# Shaping a minibinder against a bacterial DNA (cytosine-5-)-methyltransferase

The target is a bacterial protein annotated as a DNA (cytosine-5-)-methyltransferase, and the sequence here may be just one domain of it. The site spans a partly hydrophobic strand and neighboring helices that carry many charged side chains. A 92-residue minibinder meets it with its second and third helices.

Target sequence: MKDKARDLRRNQTDAEELVWYHLRGRRLAGFKFRRQYPIGPFIVDFVCHEGRLIVELDGGQHSSQVEEDSTRTKYLESRGYRVVRFWNHQVLGELDLVLAVIHEILTSELPSP

Starting design: MSLPEQIEELVRQIRELSERFLEVARASGKKEVLGFAERYRAFVRELVRRVEEAVRKGESLERIVDDLRRNLEGMRIIFEYFKAVAERRARQ

Co-folded model of the target and the binder:
């Protein structure tokens, strides 16, 4: 029981560091990302102001925090950001795909709905 | 629609979208694309389980609907760009 909880926290931290390593220093097509950045009352995992994109990493198990997550996303969207979430397991298992999707979002001439 | 009906409809759409991820991924012929899409199937199973538990516990149906809508919208955004990436990789 304890080992699973510790593993989940480690996976969240590992996934965040892995994504940041590839976003920092304009490494993703020259876009500037900031990590752990405040927007209003919330701190977001990653934001690209130029692309109006917030990237959040999630363990996927948040039923007890449903209201908080919904309020957070509504606020961030009201500020003009698109919010996308990836599972930590997708990041750890298919990082190249996660980065490719982020890149596609940022470079698309036709924004999603 | 009643809130219970909205929940059922949203779950149906989320399941359907997760299957579209898999359809695109299978067509790509690339195992990394398939792995990405398969994780959404696992996510959807977990999401449905949590929604059923939340309903049993008497949690707010309005908030459950809102959460489902946010998940569906997030998946729709990702799907559009995932499809473009998957199709490009299939040609490699």
């Amino acid at each position: 029981m304890k080992d699973k909880a510790r593993d989940l926290r480690r996976n969240q931290t590992d996934a965040e560091e892995l994504v940041w390593y590839h976003l920092r220093g304009r490494r993703l097509a020259g876009f500037k990302f900031r990590r752990q950045y405040p927007i209003g009352p919330f701190i977001v995992d990653f934001v690209c102001h130029e692309g109006r994109l917030i990237v959040e990493l999630d363990g996927g198990q948040h039923s007890s925090q449903v209201e908080e997550d919904s309020t957070r996303t509504k606020y961030l969207e009201s500020r003009g950001y698109r919010v996308v979430r990836f599972w930590n397991h997708q990041v750890l298992g298919e990082l190249d795909l996660v980065l490719a999707v982020i890149h596609e979002i940022l470079t698309s001439e036709l924004p999603s709905p | 629609m009643s809130l219970p009906e909205q929940i059922e409809e949203l779950v149906r759409q989320i399941r359907e979208l997760s299957e579209r991820f898999l359809e695109v991924a299978r067509a790509s012929g690339k195992k990394e694309v398939l792995g990405f899409a398969e994780r959404y199937r696992a996510f959807v199973r977990e999401l449905v389980r949590r929604v059923e538990e939340a309903v049993r516990k008497g949690e707010s149906l309005e908030r459950i609907v809102d959460d489902l809508r946010r998940n569906l919208e997030g998946m729709r955004i990702i799907f559009e760009y995932f499809k473009a990436v998957a199709e490009r990789r299939a040609r490699q």

All structures here are computed rather than measured, so read every effect on binding as a prediction. Each mutant is made from, and compared with, the working design, meaning the best one so far.

## Y40I/I78F

Binder Y40, on helix 2, rests against target Q90, while I78, on helix 3, lies over target V84 and F86. The double mutation is predicted to destabilize the complex severely, leaving no reliable pose. Phenylalanine may crowd the strand, but the two effects cannot be separated.

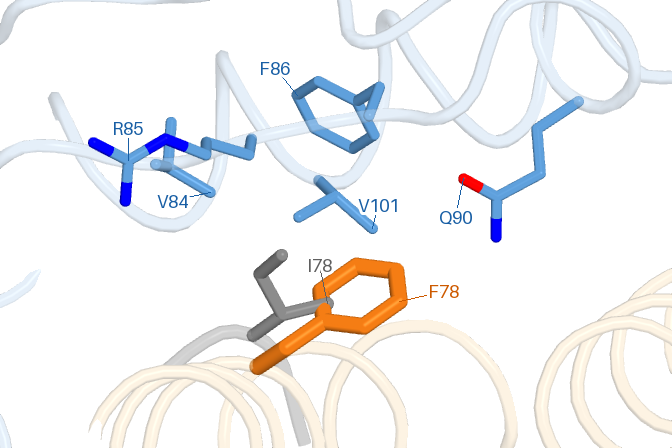
I78F near target V84, F86 and V101, with the old side chain gray, the new one orange and target residues blue. Throughout, dashed lines are the polar contacts of just the one model drawn; the text follows the consensus of the predictions, so the two can differ.

## R39K

R39, on binder helix 2, touches target Q90, hydrogen-bonds to the H89 backbone and forms a salt bridge with E94. Relative to the working design, lysine greatly weakens the modeled association, and the binder's placement becomes uncertain. Charge is conserved, so arginine's reach and branched hydrogen-bonding group probably matter.

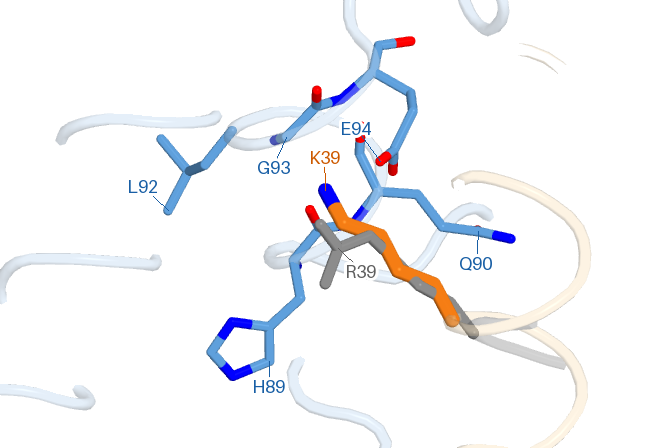
R39K, laid onto the earlier pose, near target H89, Q90 and E94.

## D67I

Binder D67, on helix 3, leans on target V66. With isoleucine there, affinity is expected to fall sharply. No dependable complex emerges; one possibility is that a β-branched side chain fits this helical position poorly.

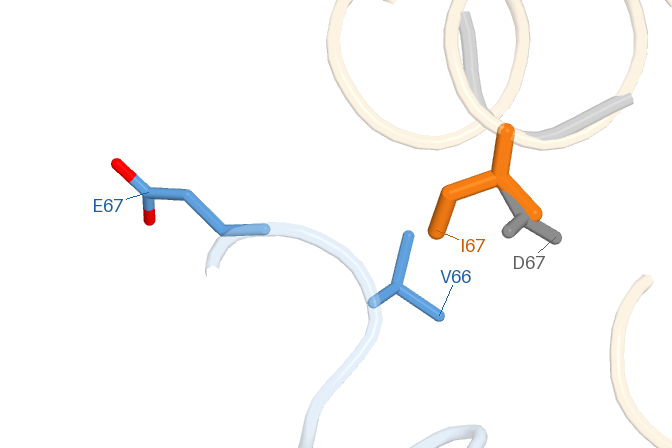
D67I, overlaid on the earlier pose, beside target V66 and E67.

## E46Q

E46, on binder helix 2, only grazes target G60. Calculations indicate that glutamine strongly disfavors complex formation. The binding mode becomes unclear, which so faint a contact does not explain.

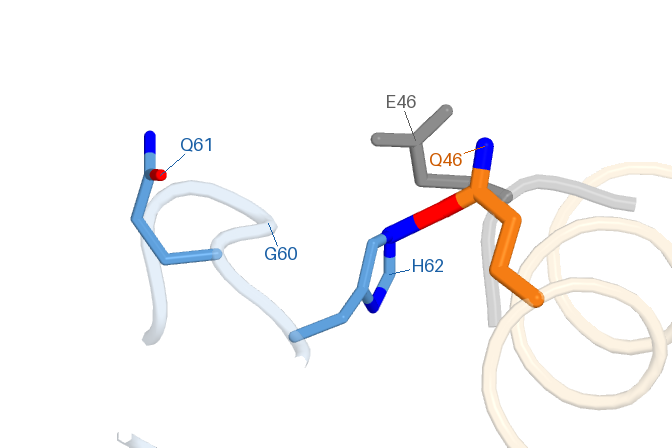
E46Q near target G60, Q61 and H62.

## E32H

Binder E32, on helix 2, lies against target L97. If it becomes histidine, the design is predicted to bind far worse. There is no trustworthy pose to inspect, but a rigid ring may suit this spot less than a flexible, charged chain.

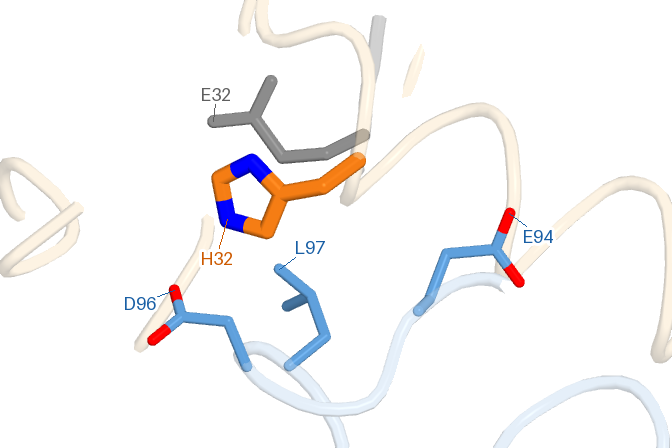
E32H, placed on the earlier pose, near target E94, D96 and L97.

## V85Y

V85, on binder helix 3, nestles among target A100, V101 and E104. The computed outcome of V85Y is a much less stable complex, with no settled arrangement. Tyrosine is probably too large for the space between the helices.

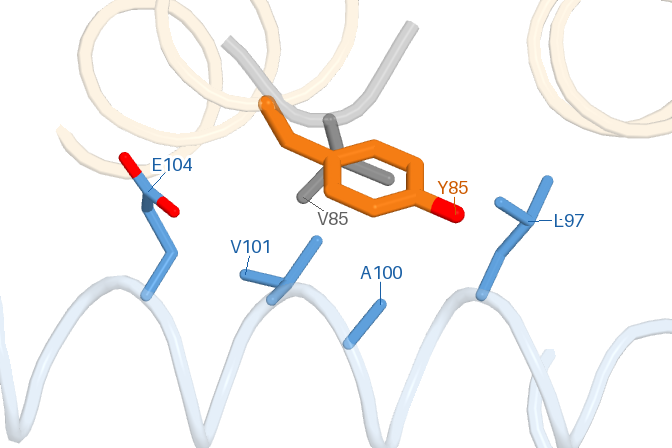
V85Y among target L97, A100, V101 and E104.

## F36Q

Binder F36, on helix 2, contacts target F86, Q90, E94, L97 and V98. Compared with the working design, the glutamine mutant has a far weaker predicted association and cannot be placed reliably. A polar amide likely covers this largely hydrophobic patch poorly.

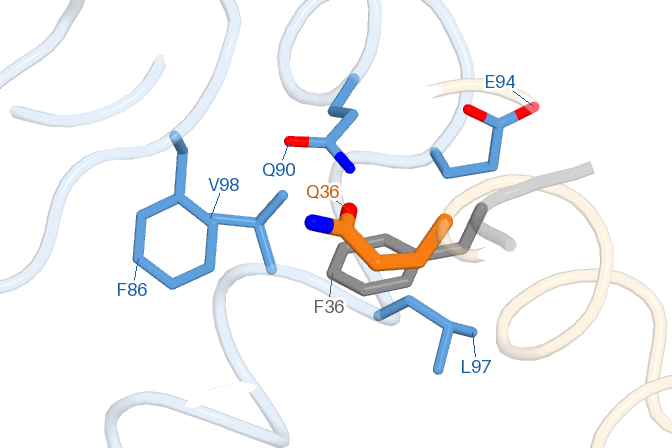
F36Q, superimposed on the earlier pose, near target F86, L97 and V98.

## E59S

E59 sits in a binder loop and makes no lasting target contact. With serine in its place, predicted affinity drops steeply and the pose becomes doubtful. The contacts offer no explanation. The starting sequence remains the working design.

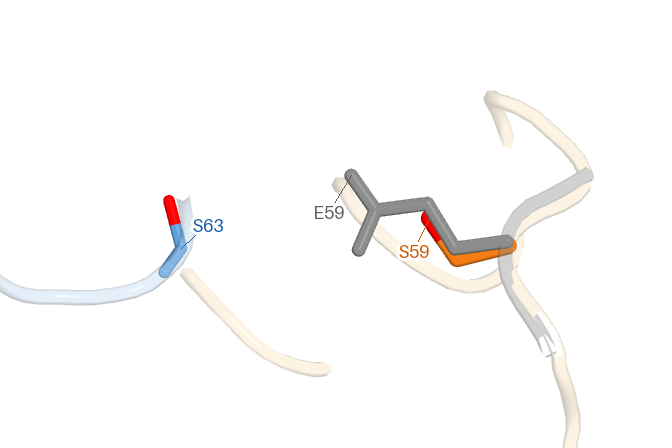
E59S, laid onto the earlier pose, near target S63.

## F43G

F43, on binder helix 2, presses against target W87. Calculations indicate that glycine strongly favors complex formation, and this mutant becomes the working design. G43 just brushes target W87 and H89, and binder R39 loses its salt bridge to target E94. Glycine usually costs helix stability, so the gain suggests that the ring was obstructing a better fit.

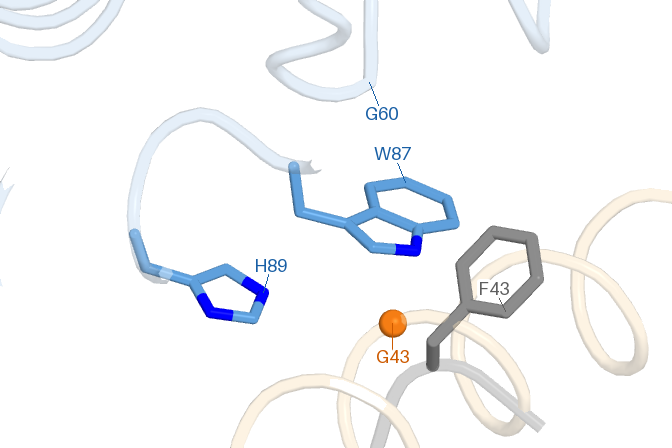
F43G near target G60, W87 and H89.

## F36N

Binder F36 still covers the patch around target F86, L97 and V98, and its backbone now hydrogen-bonds to Q90. If asparagine replaces it, binding is expected to be much worse. No convincing pose remains, suggesting, as with glutamine, that the patch needs a large nonpolar partner.

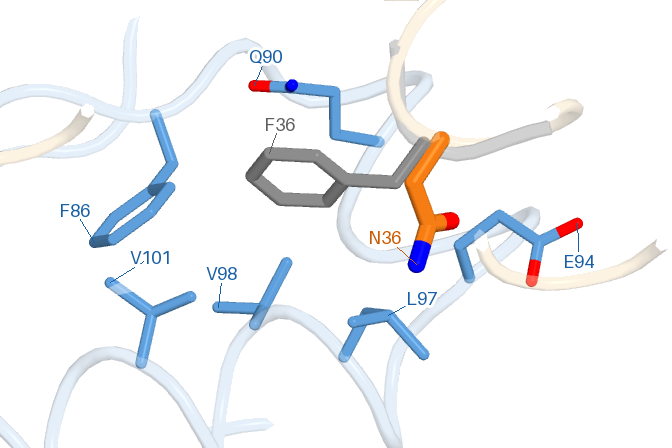
F36N, overlaid on the earlier pose, near target F86, Q90, L97 and V98.

## E32Y

Binder E32 continues to touch target L97. Tyrosine is predicted to destabilize the complex greatly, leaving its geometry unresolved. As with histidine, either the added ring or the lost charge could be responsible.

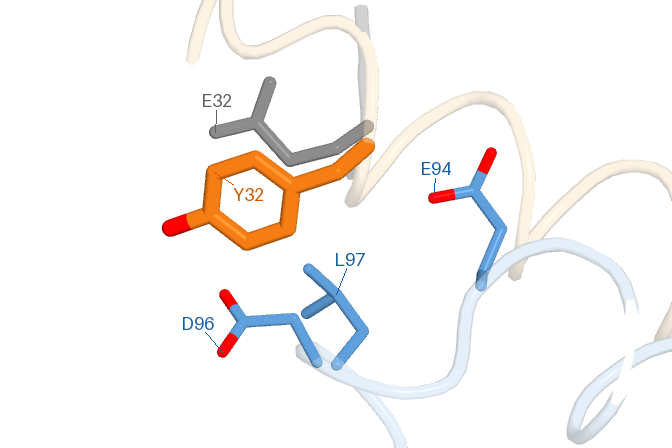
E32Y, placed on the earlier pose, beside target E94, D96 and L97.

## L47D/D67P

Binder L47, on helix 2, meets target W87, and binder D67 meets target V66. Relative to the working design, the pair drastically weakens the modeled association, and no clear pose results. Aspartate puts charge against an aromatic surface and proline can disrupt a helix, so either may be to blame.

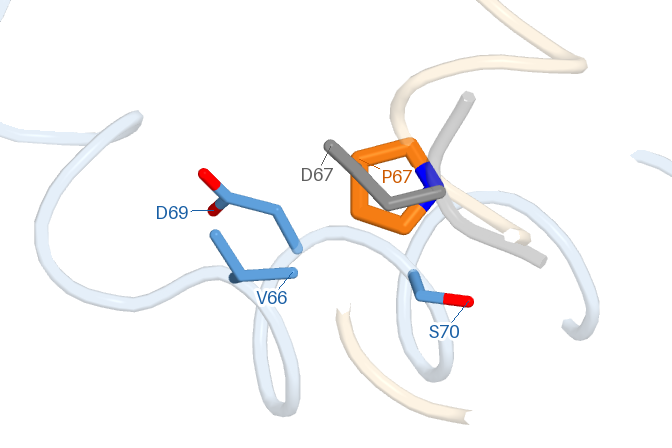
D67P, superimposed on the earlier pose, near target V66, D69 and S70.

## D67F/R70H

On binder helix 3, D67 touches target V66, while R70 contacts target T73, pairs with E77 and sits close to the likewise positive K74. With both mutations, affinity is predicted to increase, and both are carried forward.

F67 lies against target V66 and D69, and H70 contacts T73, K74 and E77, hydrogen-bonding to the last. Elsewhere, binder Y40 reaches target W87, binder R50 pairs with target D69, and binder Y81 hydrogen-bonds to target E109. Broader packing and reduced charge repulsion may both help, though neither mutation is tested alone.

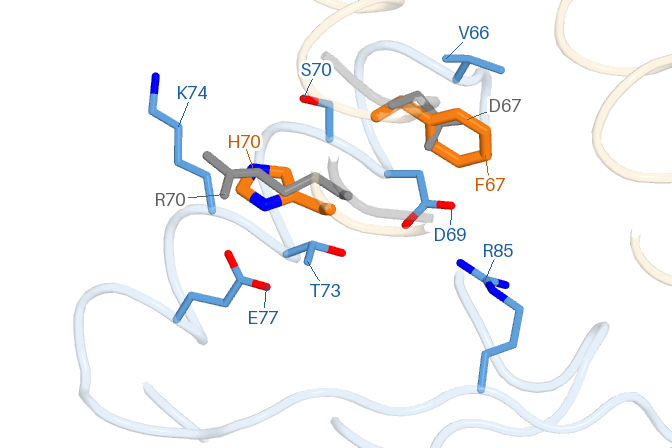
D67F/R70H near target V66, D69, T73, K74 and E77.

## Y40E

Binder Y40 now rests on target W87 and Q90. Calculations indicate that glutamate favors complex formation, so it joins the working design.

E40 forms a salt bridge with target R85 and a hydrogen bond with Q90. Binder R39 regains its bridge to target E94 and binder F82 meets target L97, while the R50 and Y81 links just gained disappear. Complementing the charge of R85 is the likely benefit.

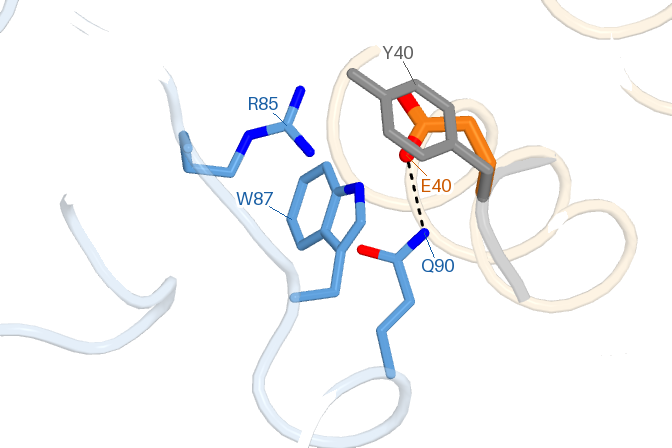
Y40E beside target R85, W87 and Q90.

## R50A/E59K

R50, on binder helix 2, forms a salt bridge with target D58. Binder E59 now touches target Q65 and the similarly charged E67, and hydrogen-bonds to the backbone of V66 and E67. If both are mutated, the design is expected to bind about equally well, so neither change is kept.

A50 contacts target H62, K59 contacts E67, and binder E40 gains a hydrogen bond to target W87. Relief of repulsion may offset the lost interactions.

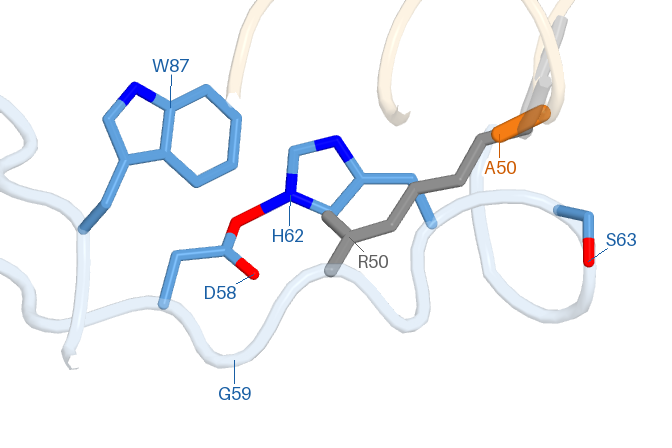
R50A near target D58, H62 and W87.

## E73A

E73, on binder helix 3, has no persistent partner on the target. Alanine leaves the complex's predicted stability essentially unchanged and is not adopted. A73 makes no steady contact either, so the position probably lies outside the interface.

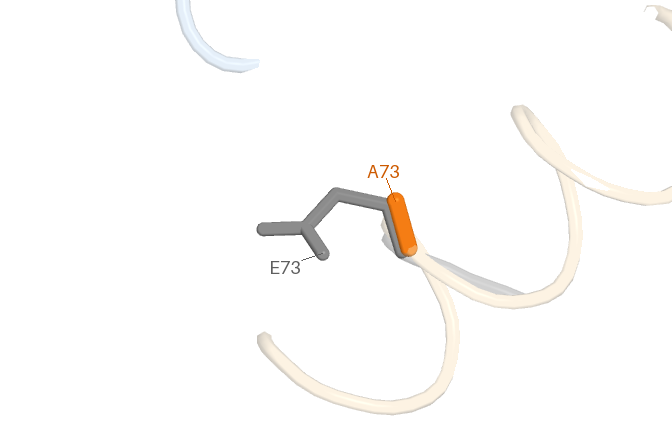
E73A, with no target residue close enough to be drawn.

## R63T

R63, on binder helix 3, touches target E67 and lies near the positive K74. Compared with the working design, threonine hardly alters the computed association and is not kept. T63 contacts target V66 and E67; binder L47 gains contact with target W87, while binder I64 loses V66. These small exchanges appear to cancel.

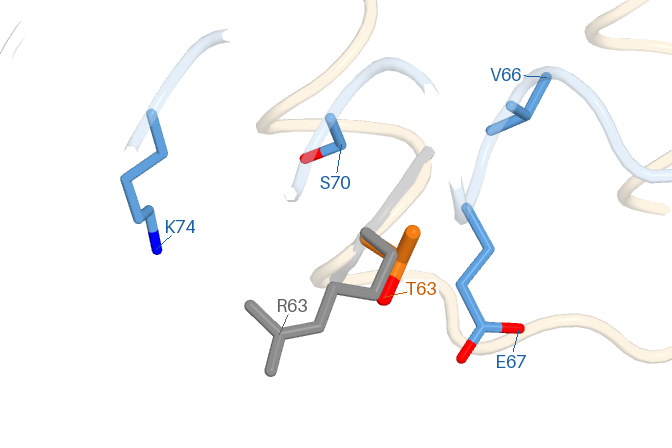
R63T near target V66, E67, S70 and K74.

## A42K

A42, on binder helix 2, skims target H89. Calculations indicate that lysine is roughly neutral toward complex formation, and the working design stands. K42 makes fuller contact with H89, but the contact is perhaps too peripheral to matter.

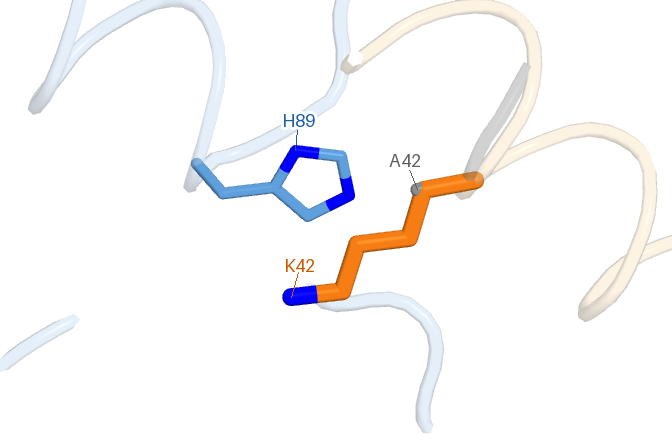
A42K beside target H89.

## F43G/D67F/R70H/Y40E together

The best design overall carries these four mutations and is predicted to bind far better than the start, with a confidently modeled interface.

Final design: MSLPEQIEELVRQIRELSERFLEVARASGKKEVLGFAERERAGVRELVRRVEEAVRKGESLERIVDFLRHNLEGMRIIFEYFKAVAERRARQ

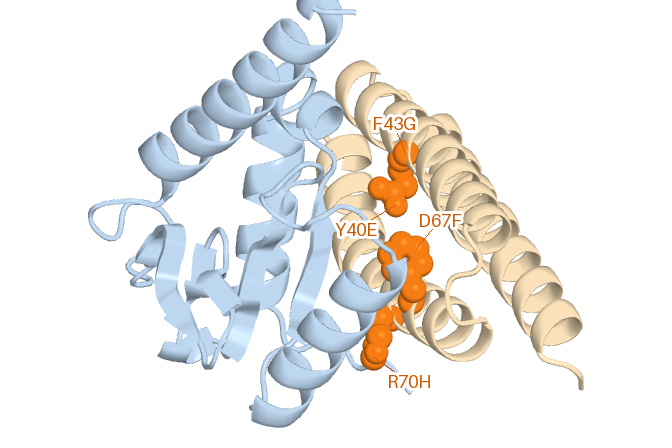
The final complex, with the target pale blue, the binder pale orange and side chains that differ from the start as orange spheres.

## What this target wants from a binder

The predictions favor a hydrophobic center. Binder F36 covers target F86, L97 and V98, binder I77 and I78 lie over target V84, and a compact V85 fits against target A100 and V101. Binder Y81 extends this surface toward target I105.

Around the center, they favor matched charges: arginine at binder position 39 for target E94 and the H89 backbone, and glutamate at 40 for target R85. Binder R88 and R89 pair with target E104 and D96, though no mutant tests them. The models also prefer glycine to phenylalanine at 43, facing target W87, and favor F67 with H70 along the target helix from V66 to E77.

Binder positions 42, 63 and 73 tolerate the changes tried, as do 50 and 59 when mutated together. The predictions argue against amides at 36, rings at 32 or 85, lysine at 39, and the pairs Y40I/I78F and L47D/D67P. D67I, E46Q and E59S are also disfavored, but are tested only in the starting design, and a mutation's effect can depend on the sequence around it.